# Substitutions in an antibody Fv against a Bacillus oxidoreductase domain protein

The starting design was an antibody Fv modelled against a Bacillus molybdenum cofactor oxidoreductase dimerisation domain-containing protein. Its light chain lay mainly across the target's strands, and its heavy chain covered the adjoining loops. All structures and binding outcomes here were computed, not measured.

Target: MWAVSPNSMIVHPQNGQLIKHEVLDIFGWTWAENPIVSVEVSTDGGENWKEAIVEARKNVEWQKFSFRWLPKSAGEYLIIVRAFDSLGNCQPLTSRRNQVSRAMIFVQNSLDEKNLHPNID

Starting design: VH: EVQLVQSGAEVKKPGESLKISCKGSGYTFTDYFIGWVRQMPGKGLEWMGDIVPDTGFIYYSEKFKVQVTISADKSISTAYLQWSSLKASDTAMYYCARRPEEQLLNFDYWGQGTLVTVSS VL: DIVMTQTPLSLSVTPGQPASISCRSSQSLARFLDINLLHWYLQKPGQSPQLLIYEASNRFEGVPDRFSGSGSGTDFTLKISRVEAEDVGVYYCMQTYELPSTFGQGTKVEIK

Backbone model:
């Protein structure tokens, strides 16, 4: 019997979603046999990672995570989430059943919002 | 020793242009959004907008988006607030402040303020 | 937009006595794990605002422990257990639940 390795699932945003230029809550689930102690989110396809808030382990239940995100610009983003358990195990980036969770999304341009102001002559 | 140092006080007439500055030091400038906050004489604080110094992307308050232009030059760690045509009602203290990029968090460090006085 | 309402707008306190400031939001500021996106600032006379309390109850570094924050959802309180002369100024609450970030009207604290 093998221990369940770290896993994650992005519930929001959904893959392919068009996002308005505003605060976005990235959230979902993580699970493993050992407690998940850290969840990281990348908004740039894995180049940079930031800590998410993760629910404390309760018995053997899945643990929720959340990351409030304010995009740096409009455009296409690859959101990636990876979980770490208490033993230092981490979701691999590719090539495994428990590989990192991904969502591709599109953020509307805030400059377009300003440029659409009707007072231009 | 994080510091945000703003340009000096300005006395202007209605219709004139103005650009004031906020220079960050003691930290990695592009790791933080720079927000601008207005305080009219004897009044409270109003958020005007945030700039992402790395990309130049701007989150404007609807109230201010047609009144001011926010910009930054990351090569000299400086953010700017500018008016193309000042009004007497623009008389106020203007603060810059920083908050961590990509997360909507509190402002932790503030500039000293720039007093702008607009009168005939 | 989230409206922040502070009470009282002015407070005159005998030195060494407690002070209490209320901040109410027009909608809940609570997020995941009951983290409340409500912050408190002090603007001393002639100075810039400075952070006192973040996320409702956490003291910022260097802030004396006579300052404490509490509350959740829509109702928040800043308490000063014993007011000192250096505590004079205008106290503001601010929300970061959504843009635009909005402040309360301010509470002026004076020593009588």
């Amino acid at each position: 019997m093998w221990a369940v390795s770290p896993n994650s699932m992005i519930v929001h945003p959904q893959n392919g979603q068009l996002i308005k230029h505003e605060v976005l809550d990235i959230f979902g689930w993580t699970w493993a046999e050992n407690p998940i102690v850290s969840v990281e989110v990348s908004t740039d396809g894995g180049e940079n990672w930031k800590e998410a808030i993760v629910e404390a382990r309760k018995n053997v239940e899945w643990q929720k995570f959340s990351f409030r995100w304010l995009p740096k610009s409009a455009g296409e983003y690859l959101i990636i989430v990876r979980a770490f358990d208490s033993l230092g195990n981490c979701q691999p980036l590719t090539s495994r059943r428990n590989q990192v969770s991904r969502a591709m999304i599109f953020v509307q341009n805030s400059l377009d919002e300003k440029n659409l102001h009707p007072n231009i002559d | 020793e994080v510091q945000l140092v703003q340009s000096g006080a300005e006395v202007k007439k209605p219709g004139e242009s103005l650009k004031i500055s906020c220079k960050g030091s003691g930290y990695t400038f592009t790791d933080y959004f720079i927000g601008w906050v207005r305080q009219m004489p004897g009044k409270g604080l109003e958020w005007m907008g945030d700039i992402v110094p790395d990309t130049g992307f701007i989150y404007y308050s609807e109230k201010f988006k047609v009144q001011v232009t926010i910009s930054a030059d990351k090569s000299i760690s400086t953010a700017y607030l500018q008016w193309s045509s000042l009004k007497a009602s623009d008389t106020a203290m203007y603060y810059c402040a920083r908050r961590p990029e990509e997360q909507l968090l509190n402002f932790d460090y503030w500039g000293q303020g720039t007093l702008v006085t607009v009168s005939s | 937009d989230i409206v922040m309402t502070q009470t009282p707008l002015s407070l005159s306190v005998t030195p060494g006595q407690p002070a209490s400031i209320s901040c109410r939001s027009s909608q809940s500021l609570a997020r995941f794990l009951d983290i409340n996106l409500l912050h408190w600032y002090l603007q001393k006379p002639g100075q810039s605002p400075q952070l006192l309390i973040y996320e409702a109850s956490n003291r910022f570094e260097g802030v004396p422990d006579r300052f404490s924050g509490s509350g959740s959802g829509t109702d928040f309180t800043l308490k000063i257990s014993r007011v000192e002369a250096e505590d004079v100024g205008v106290y503001y609450c601010m929300q970061t639940y959504e843009l635009p970030s909005t402040f309360g009207q301010g509470t002026k604290v004076e020593i009588k």

Binder residues carry H: or L: for the heavy or light chain, and target residues have no prefix. Numbering is sequential along each chain, not by an antibody scheme.

Initially, H:Asp54, H:Glu101 and H:Glu102 formed salt bridges with the basic patch of Lys50 and Lys72. H:Phe33, H:Tyr59 and L:Leu99 gathered around Leu70, while CDR-L1 and CDR-L3 flanked Arg68.

## Trial 1: L:p.Leu37Tyr

Against the target, L:p.Leu37Tyr made for a better predicted binder and became the parent sequence, the base for further substitutions. Both side chains rested against Arg68, but an aromatic ring may suit its flat, charged guanidinium group better. The pose also shifted, and a backbone hydrogen bond with Leu70 passed from H:Glu102 to H:Glu101.

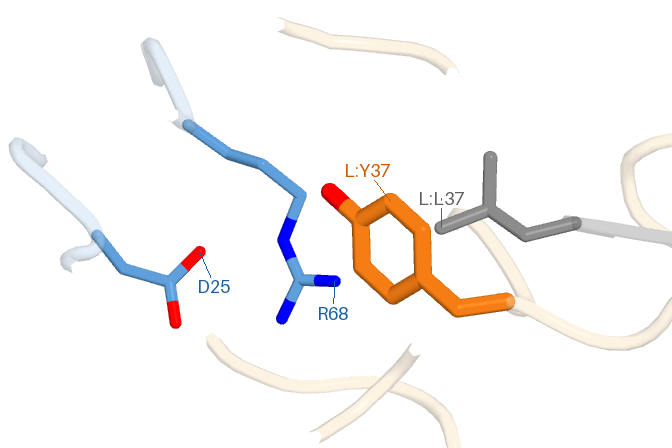
L:p.Leu37Tyr beside Asp25 and Arg68, with the old side chain gray, the new one orange and target residues blue. In every panel, a dashed line is a polar contact in that particular model; the text counts only contacts that most of the models share.

## Trial 2: L:p.Tyr97Lys + L:p.Glu98Asn

Due to this CDR-L3 pair, the modelled interaction was undermined, and the parent sequence stayed. L:Lys97 kept the backbone hydrogen bond to Arg68, and position L:98 remained peripheral. However, the pose moved and L:Phe32 lost Gly28, Trp29 and its bond to Lys64. Making the loop more positive near Arg68 may have contributed.

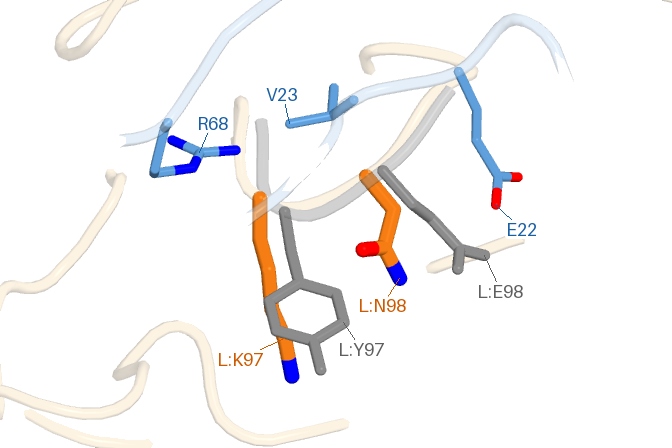
L:p.Tyr97Lys + L:p.Glu98Asn with Glu22, Val23 and Arg68.

## Trial 3: H:p.Phe33Tyr + H:p.Leu104Ser

This variant was expected to bind more strongly than the parent sequence and replaced it. In CDR-H1, H:Tyr33 preserved phenylalanine's contact with Leu70, added a hydrogen bond to its backbone and reached Lys72. Neither residue at H:104 touched the target consistently, so the tyrosine hydroxyl seemed the likelier cause, though it was not tested alone.

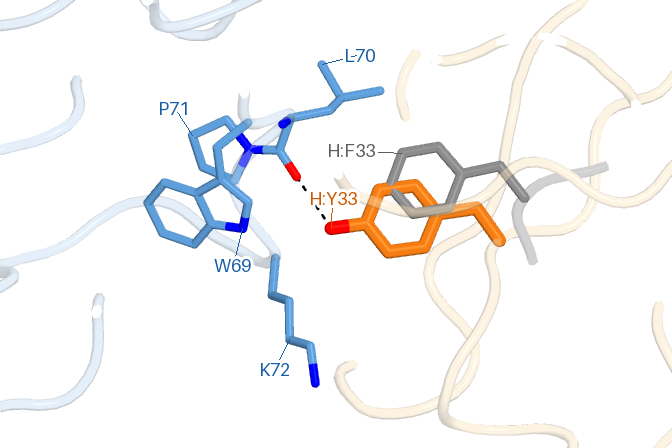
H:p.Phe33Tyr with Trp69, Leu70, Pro71 and Lys72.

## Trial 4: H:p.Val52Glu + H:p.Gln103Tyr + L:p.Leu33Asn + L:p.Leu99Trp

Predicted binding after these substitutions was sharply reduced, and they were dropped. In the parent sequence, H:Val52 met Lys72, H:Gln103 bonded to Glu51 and Arg68, L:Leu33 lay against Ile53, and L:Leu99 touched Leu70. The variant could not be placed reliably, leaving no new contacts to interpret.

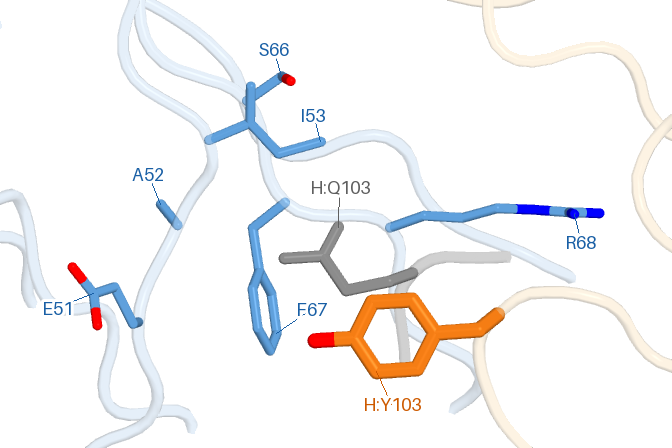
H:p.Gln103Tyr with Glu51, Ile53, Phe67 and Arg68.

## Trial 5: H:p.Leu105Val + L:p.Leu33Tyr

This pair made for a worse predicted binder and was not kept. H:Leu105 had nestled against Val23 and Leu70, which the shorter valine only grazed, and L:Leu99 also left Leu70. L:Tyr33 retained leucine's contacts and added hydrogen bonds to the Lys64 and Phe65 backbone, apparently too little to offset the thinner hydrophobic packing.

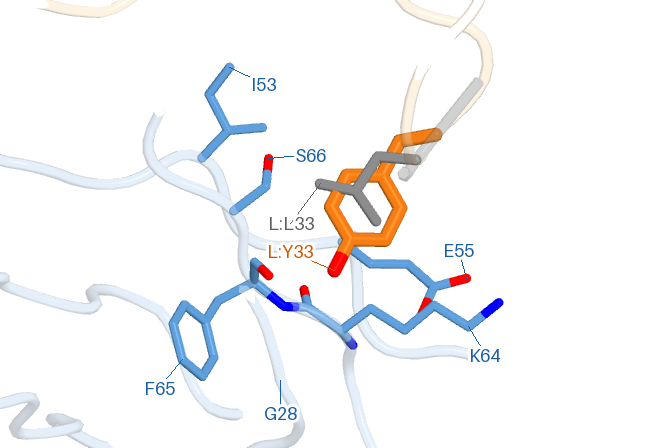
L:p.Leu33Tyr with Ile53, Glu55 and Lys64 to Ser66.

## Trial 6: H:p.Thr55Ile + H:p.Glu102Leu + L:p.Arg31Ser + L:p.Tyr37Leu

With these substitutions, the computed interaction was severely undermined, so the parent sequence stood. H:Ile55 lost threonine's hydrogen bond to the Lys72 backbone, H:Leu102 lost the Lys50 salt bridge, and L:Ser31 lost the bridge that arginine had by then formed with Asp25. The ring against Arg68 also went, and the pose shifted. These losses probably added up.

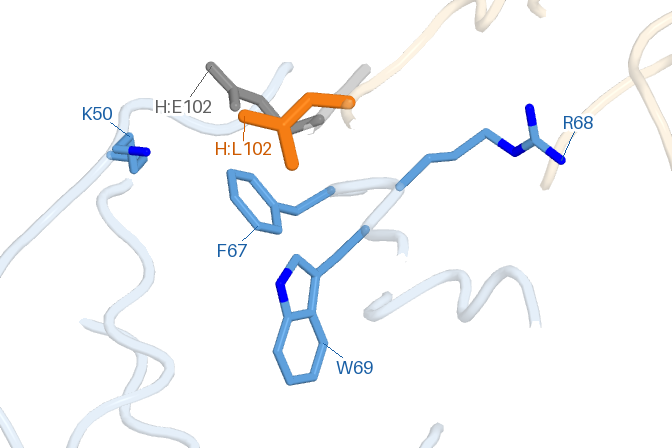
H:p.Glu102Leu with Lys50, Phe67, Arg68 and Trp69.

## Trial 7: H:p.Tyr33Phe + H:p.Glu102Val

This variant was expected to bind more weakly than the parent sequence and was set aside. Both positions kept their packing partners, but H:Phe33 could not bond to the Leu70 backbone, nor H:Val102 pair with Lys50. This suggested that at least one of those polar links mattered.

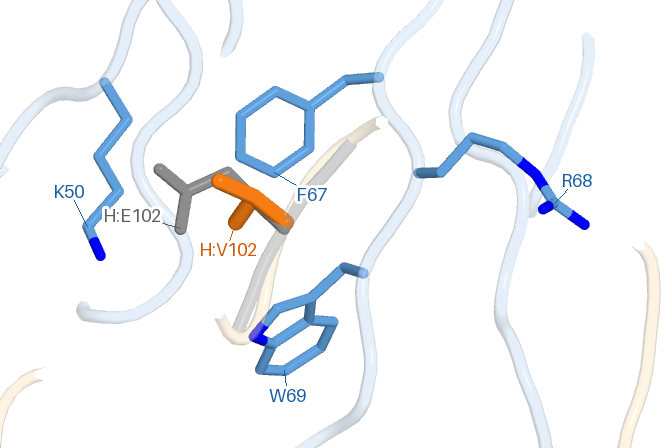
H:p.Glu102Val with Lys50, Phe67, Arg68 and Trp69.

## Trial 8: H:p.Val52Ile + L:p.Arg31Asn + L:p.Phe32Trp + L:p.Tyr97Leu

Predicted binding after these substitutions was improved, giving a new parent sequence. Where L:Phe32 had touched only Phe27, L:Trp32 also covered Val11, Gly28, Trp29 and Lys64, with hydrogen bonds to Gly28 and Lys64. L:Asn31 exchanged the Asp25 salt bridge for hydrogen bonds to Asp25 and Ser66.

H:Ile52 and L:Leu97 kept their predecessors' contacts, while H:Asp54 lost its bridge to Lys72. The broad indole plausibly helped, but its share could not be separated.

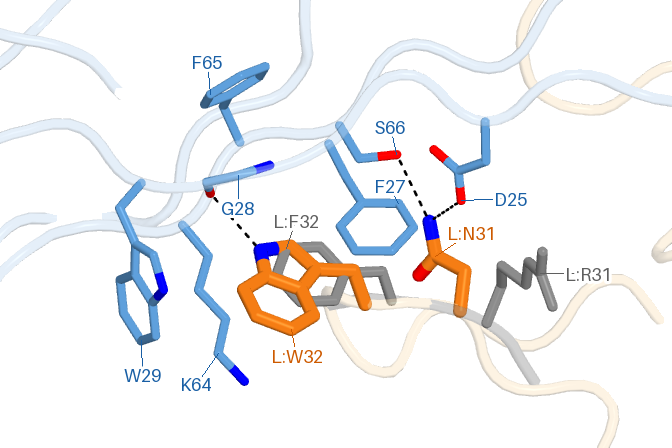
L:p.Phe32Trp + L:p.Arg31Asn with Asp25, Phe27 to Trp29 and Lys64 to Ser66.

## Trial 9: L:p.Leu33Ile

Against the target, L:p.Leu33Ile made for an essentially unchanged predicted binder, so leucine stayed. Both isomers contacted Ile53, Glu55 and Lys64 to Ser66, suggesting that this surface tolerated either branching pattern.

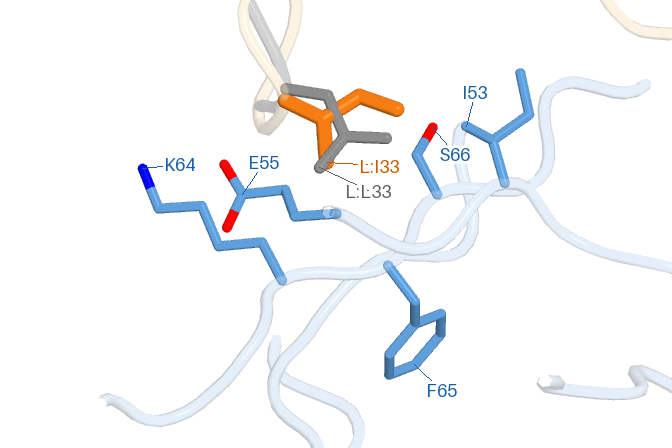
L:p.Leu33Ile with Ile53, Glu55 and Lys64 to Ser66.

## Trial 10: H:p.Glu101Tyr

H:p.Glu101Tyr left modelled binding largely undisturbed, and glutamate was retained. Salt bridges to Lys50 and Lys72 gave way to a hydrogen bond with Lys50 and packing along Lys72, while the backbone bond with Leu70 survived. The new contacts apparently compensated for the missing charge.

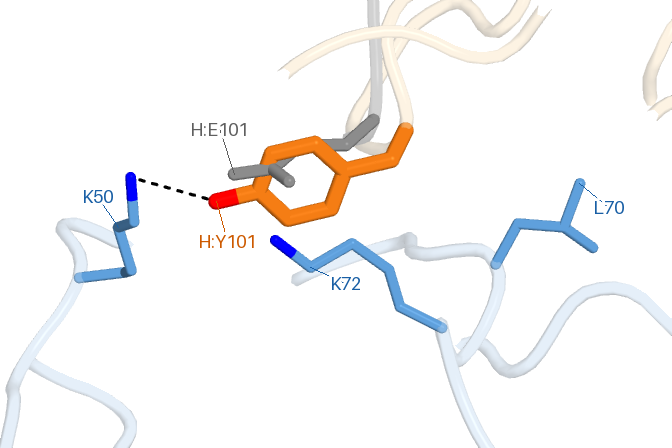
H:p.Glu101Tyr with Lys50, Leu70 and Lys72.

## Trial 11: H:p.Ile52Asp + H:p.Glu102Asp + H:p.Leu105Phe + L:p.Trp32Ser

This variant was expected to bind far more weakly than the parent sequence and was discarded. L:Ser32 gained a backbone bond to Asp25 but kept only Phe27 from tryptophan's footprint, the most suggestive loss. By contrast, H:Asp52 still touched Lys72, H:Asp102 still bridged to Lys50, and H:Phe105 extended leucine's reach to Arg68 and Trp69.

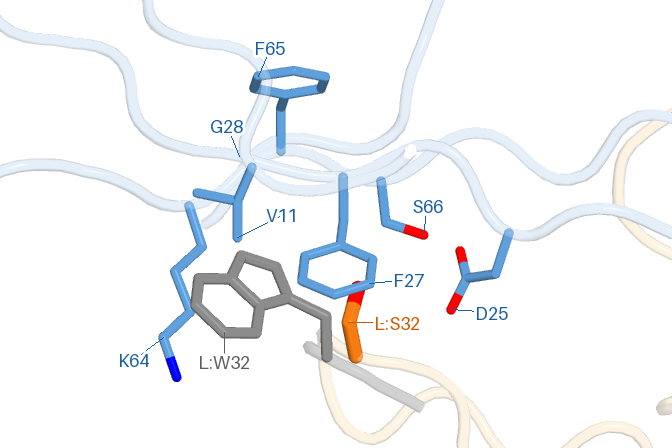
L:p.Trp32Ser with Val11, Asp25, Phe27, Gly28 and Lys64.

## Trial 12: H:p.Thr30Gln + H:p.Gln103Trp + L:p.Leu33His + L:p.Thr96Gln

Computed binding after these substitutions was greatly reduced, and none was kept. H:Trp103 reached Lys50 but lost Ile53 and part of glutamine's hydrogen bonding with Arg68. L:His33 added hydrogen bonds, including to Ser66, while L:Asn31 lost that partner and L:Trp32 lost Val11. Position H:30 had been marginal, and L:Gln96 kept its backbone bond to Arg68. The new side chains may have unsettled a close fit.

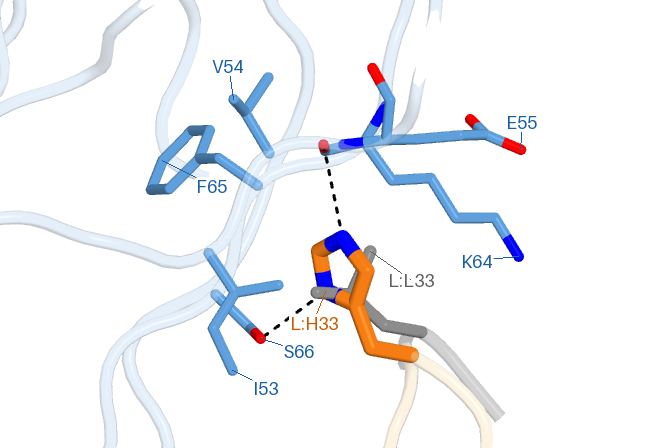
L:p.Leu33His with Ile53 to Glu55 and Lys64 to Ser66.

## Trial 13: H:p.Tyr33Phe + H:p.Phe57Leu + H:p.Gln103Pro + L:p.Trp32Phe

This combination made for a worse predicted binder, leaving the parent sequence in place. H:Phe33 lost the Leu70 hydrogen bond, H:Leu57 no longer reached His21 or Ala74, and L:Phe32 lost Val11 and the Gly28 bond. H:Pro103, lacking a backbone NH, kept only part of the Arg68 bonding. Any of these could have contributed.

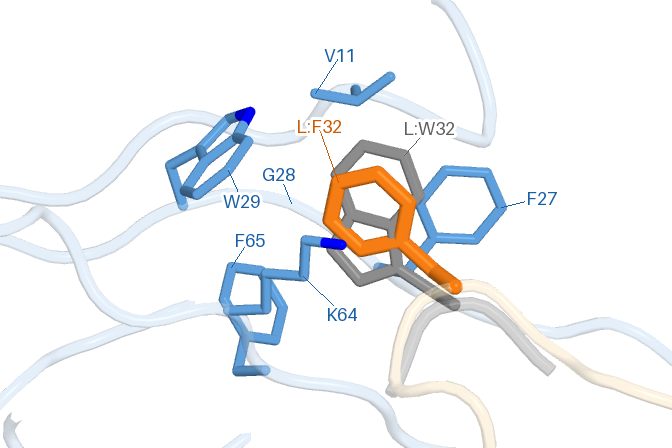
L:p.Trp32Phe with Val11, Phe27 to Trp29 and Lys64.

## Trial 14: H:p.Tyr33Phe + H:p.Phe57Tyr + H:p.Gln103Thr + H:p.Leu105Phe

Due to these substitutions, the modelled interaction was undermined, and they were not adopted. H:Tyr57 added hydrogen bonds to His21 and Asn115, and H:Phe105 again broadened its packing. Those gains were perhaps outweighed as H:Thr103 lost Ile53 and Phe67, and both H:Phe33 and H:Glu101 lacked the parent's bonds to Leu70.

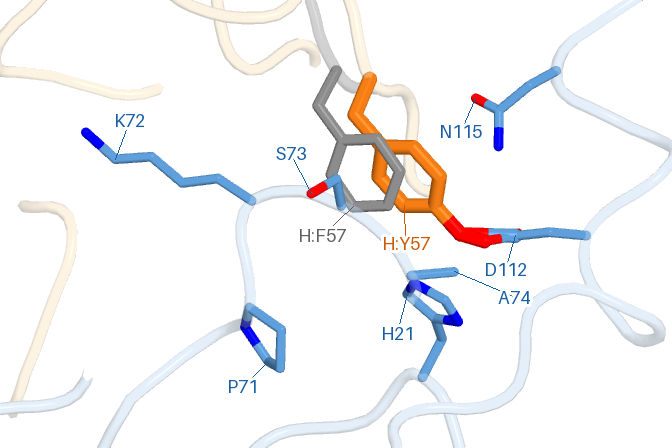
H:p.Phe57Tyr with His21, Lys72, Ser73 and Asn115.

## The best design

The trial 8 variant ranked highest, with far better predicted binding than the start. It carried H:p.Phe33Tyr + H:p.Val52Ile + H:p.Leu104Ser + L:p.Arg31Asn + L:p.Phe32Trp + L:p.Leu37Tyr + L:p.Tyr97Leu, and its interface was modelled with confidence.

Final design: VH: EVQLVQSGAEVKKPGESLKISCKGSGYTFTDYYIGWVRQMPGKGLEWMGDIIPDTGFIYYSEKFKVQVTISADKSISTAYLQWSSLKASDTAMYYCARRPEEQSLNFDYWGQGTLVTVSS VL: DIVMTQTPLSLSVTPGQPASISCRSSQSLANWLDINYLHWYLQKPGQSPQLLIYEASNRFEGVPDRFSGSGSGTDFTLKISRVEAEDVGVYYCMQTLELPSTFGQGTKVEIK

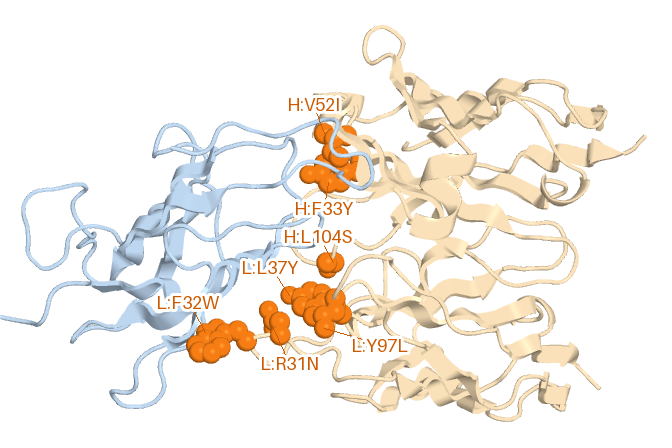
The final complex, with the target pale blue, the binder pale orange and side chains differing from the start as orange spheres.

## What this target wants

The predictions favored aromatic side chains at L:37 against Arg68, L:32 across Phe27 to Trp29, and H:33 beside Leu70. Tyrosine at L:37 was the only gain shown in isolation. Tryptophan at L:32 and tyrosine at H:33, both hydrogen bonding to target backbone, drew their support from combined substitutions.

Such combinations also pointed to an acid at H:102 facing Lys50, glutamine at H:103 along Phe67 and Arg68, leucine at H:105 over Val23 and Leu70, and H:Thr55 and H:Phe57 on the Lys72 loop. Leucine or isoleucine served at L:33, and glutamate or tyrosine at H:101.

The predictions disfavored variants that shrank L:32 or H:105, removed the H:33 hydroxyl or H:102 charge, replaced H:Gln103, or made CDR-L3 more positive. Extra hydrogen bonds did not reliably make up for lost packing.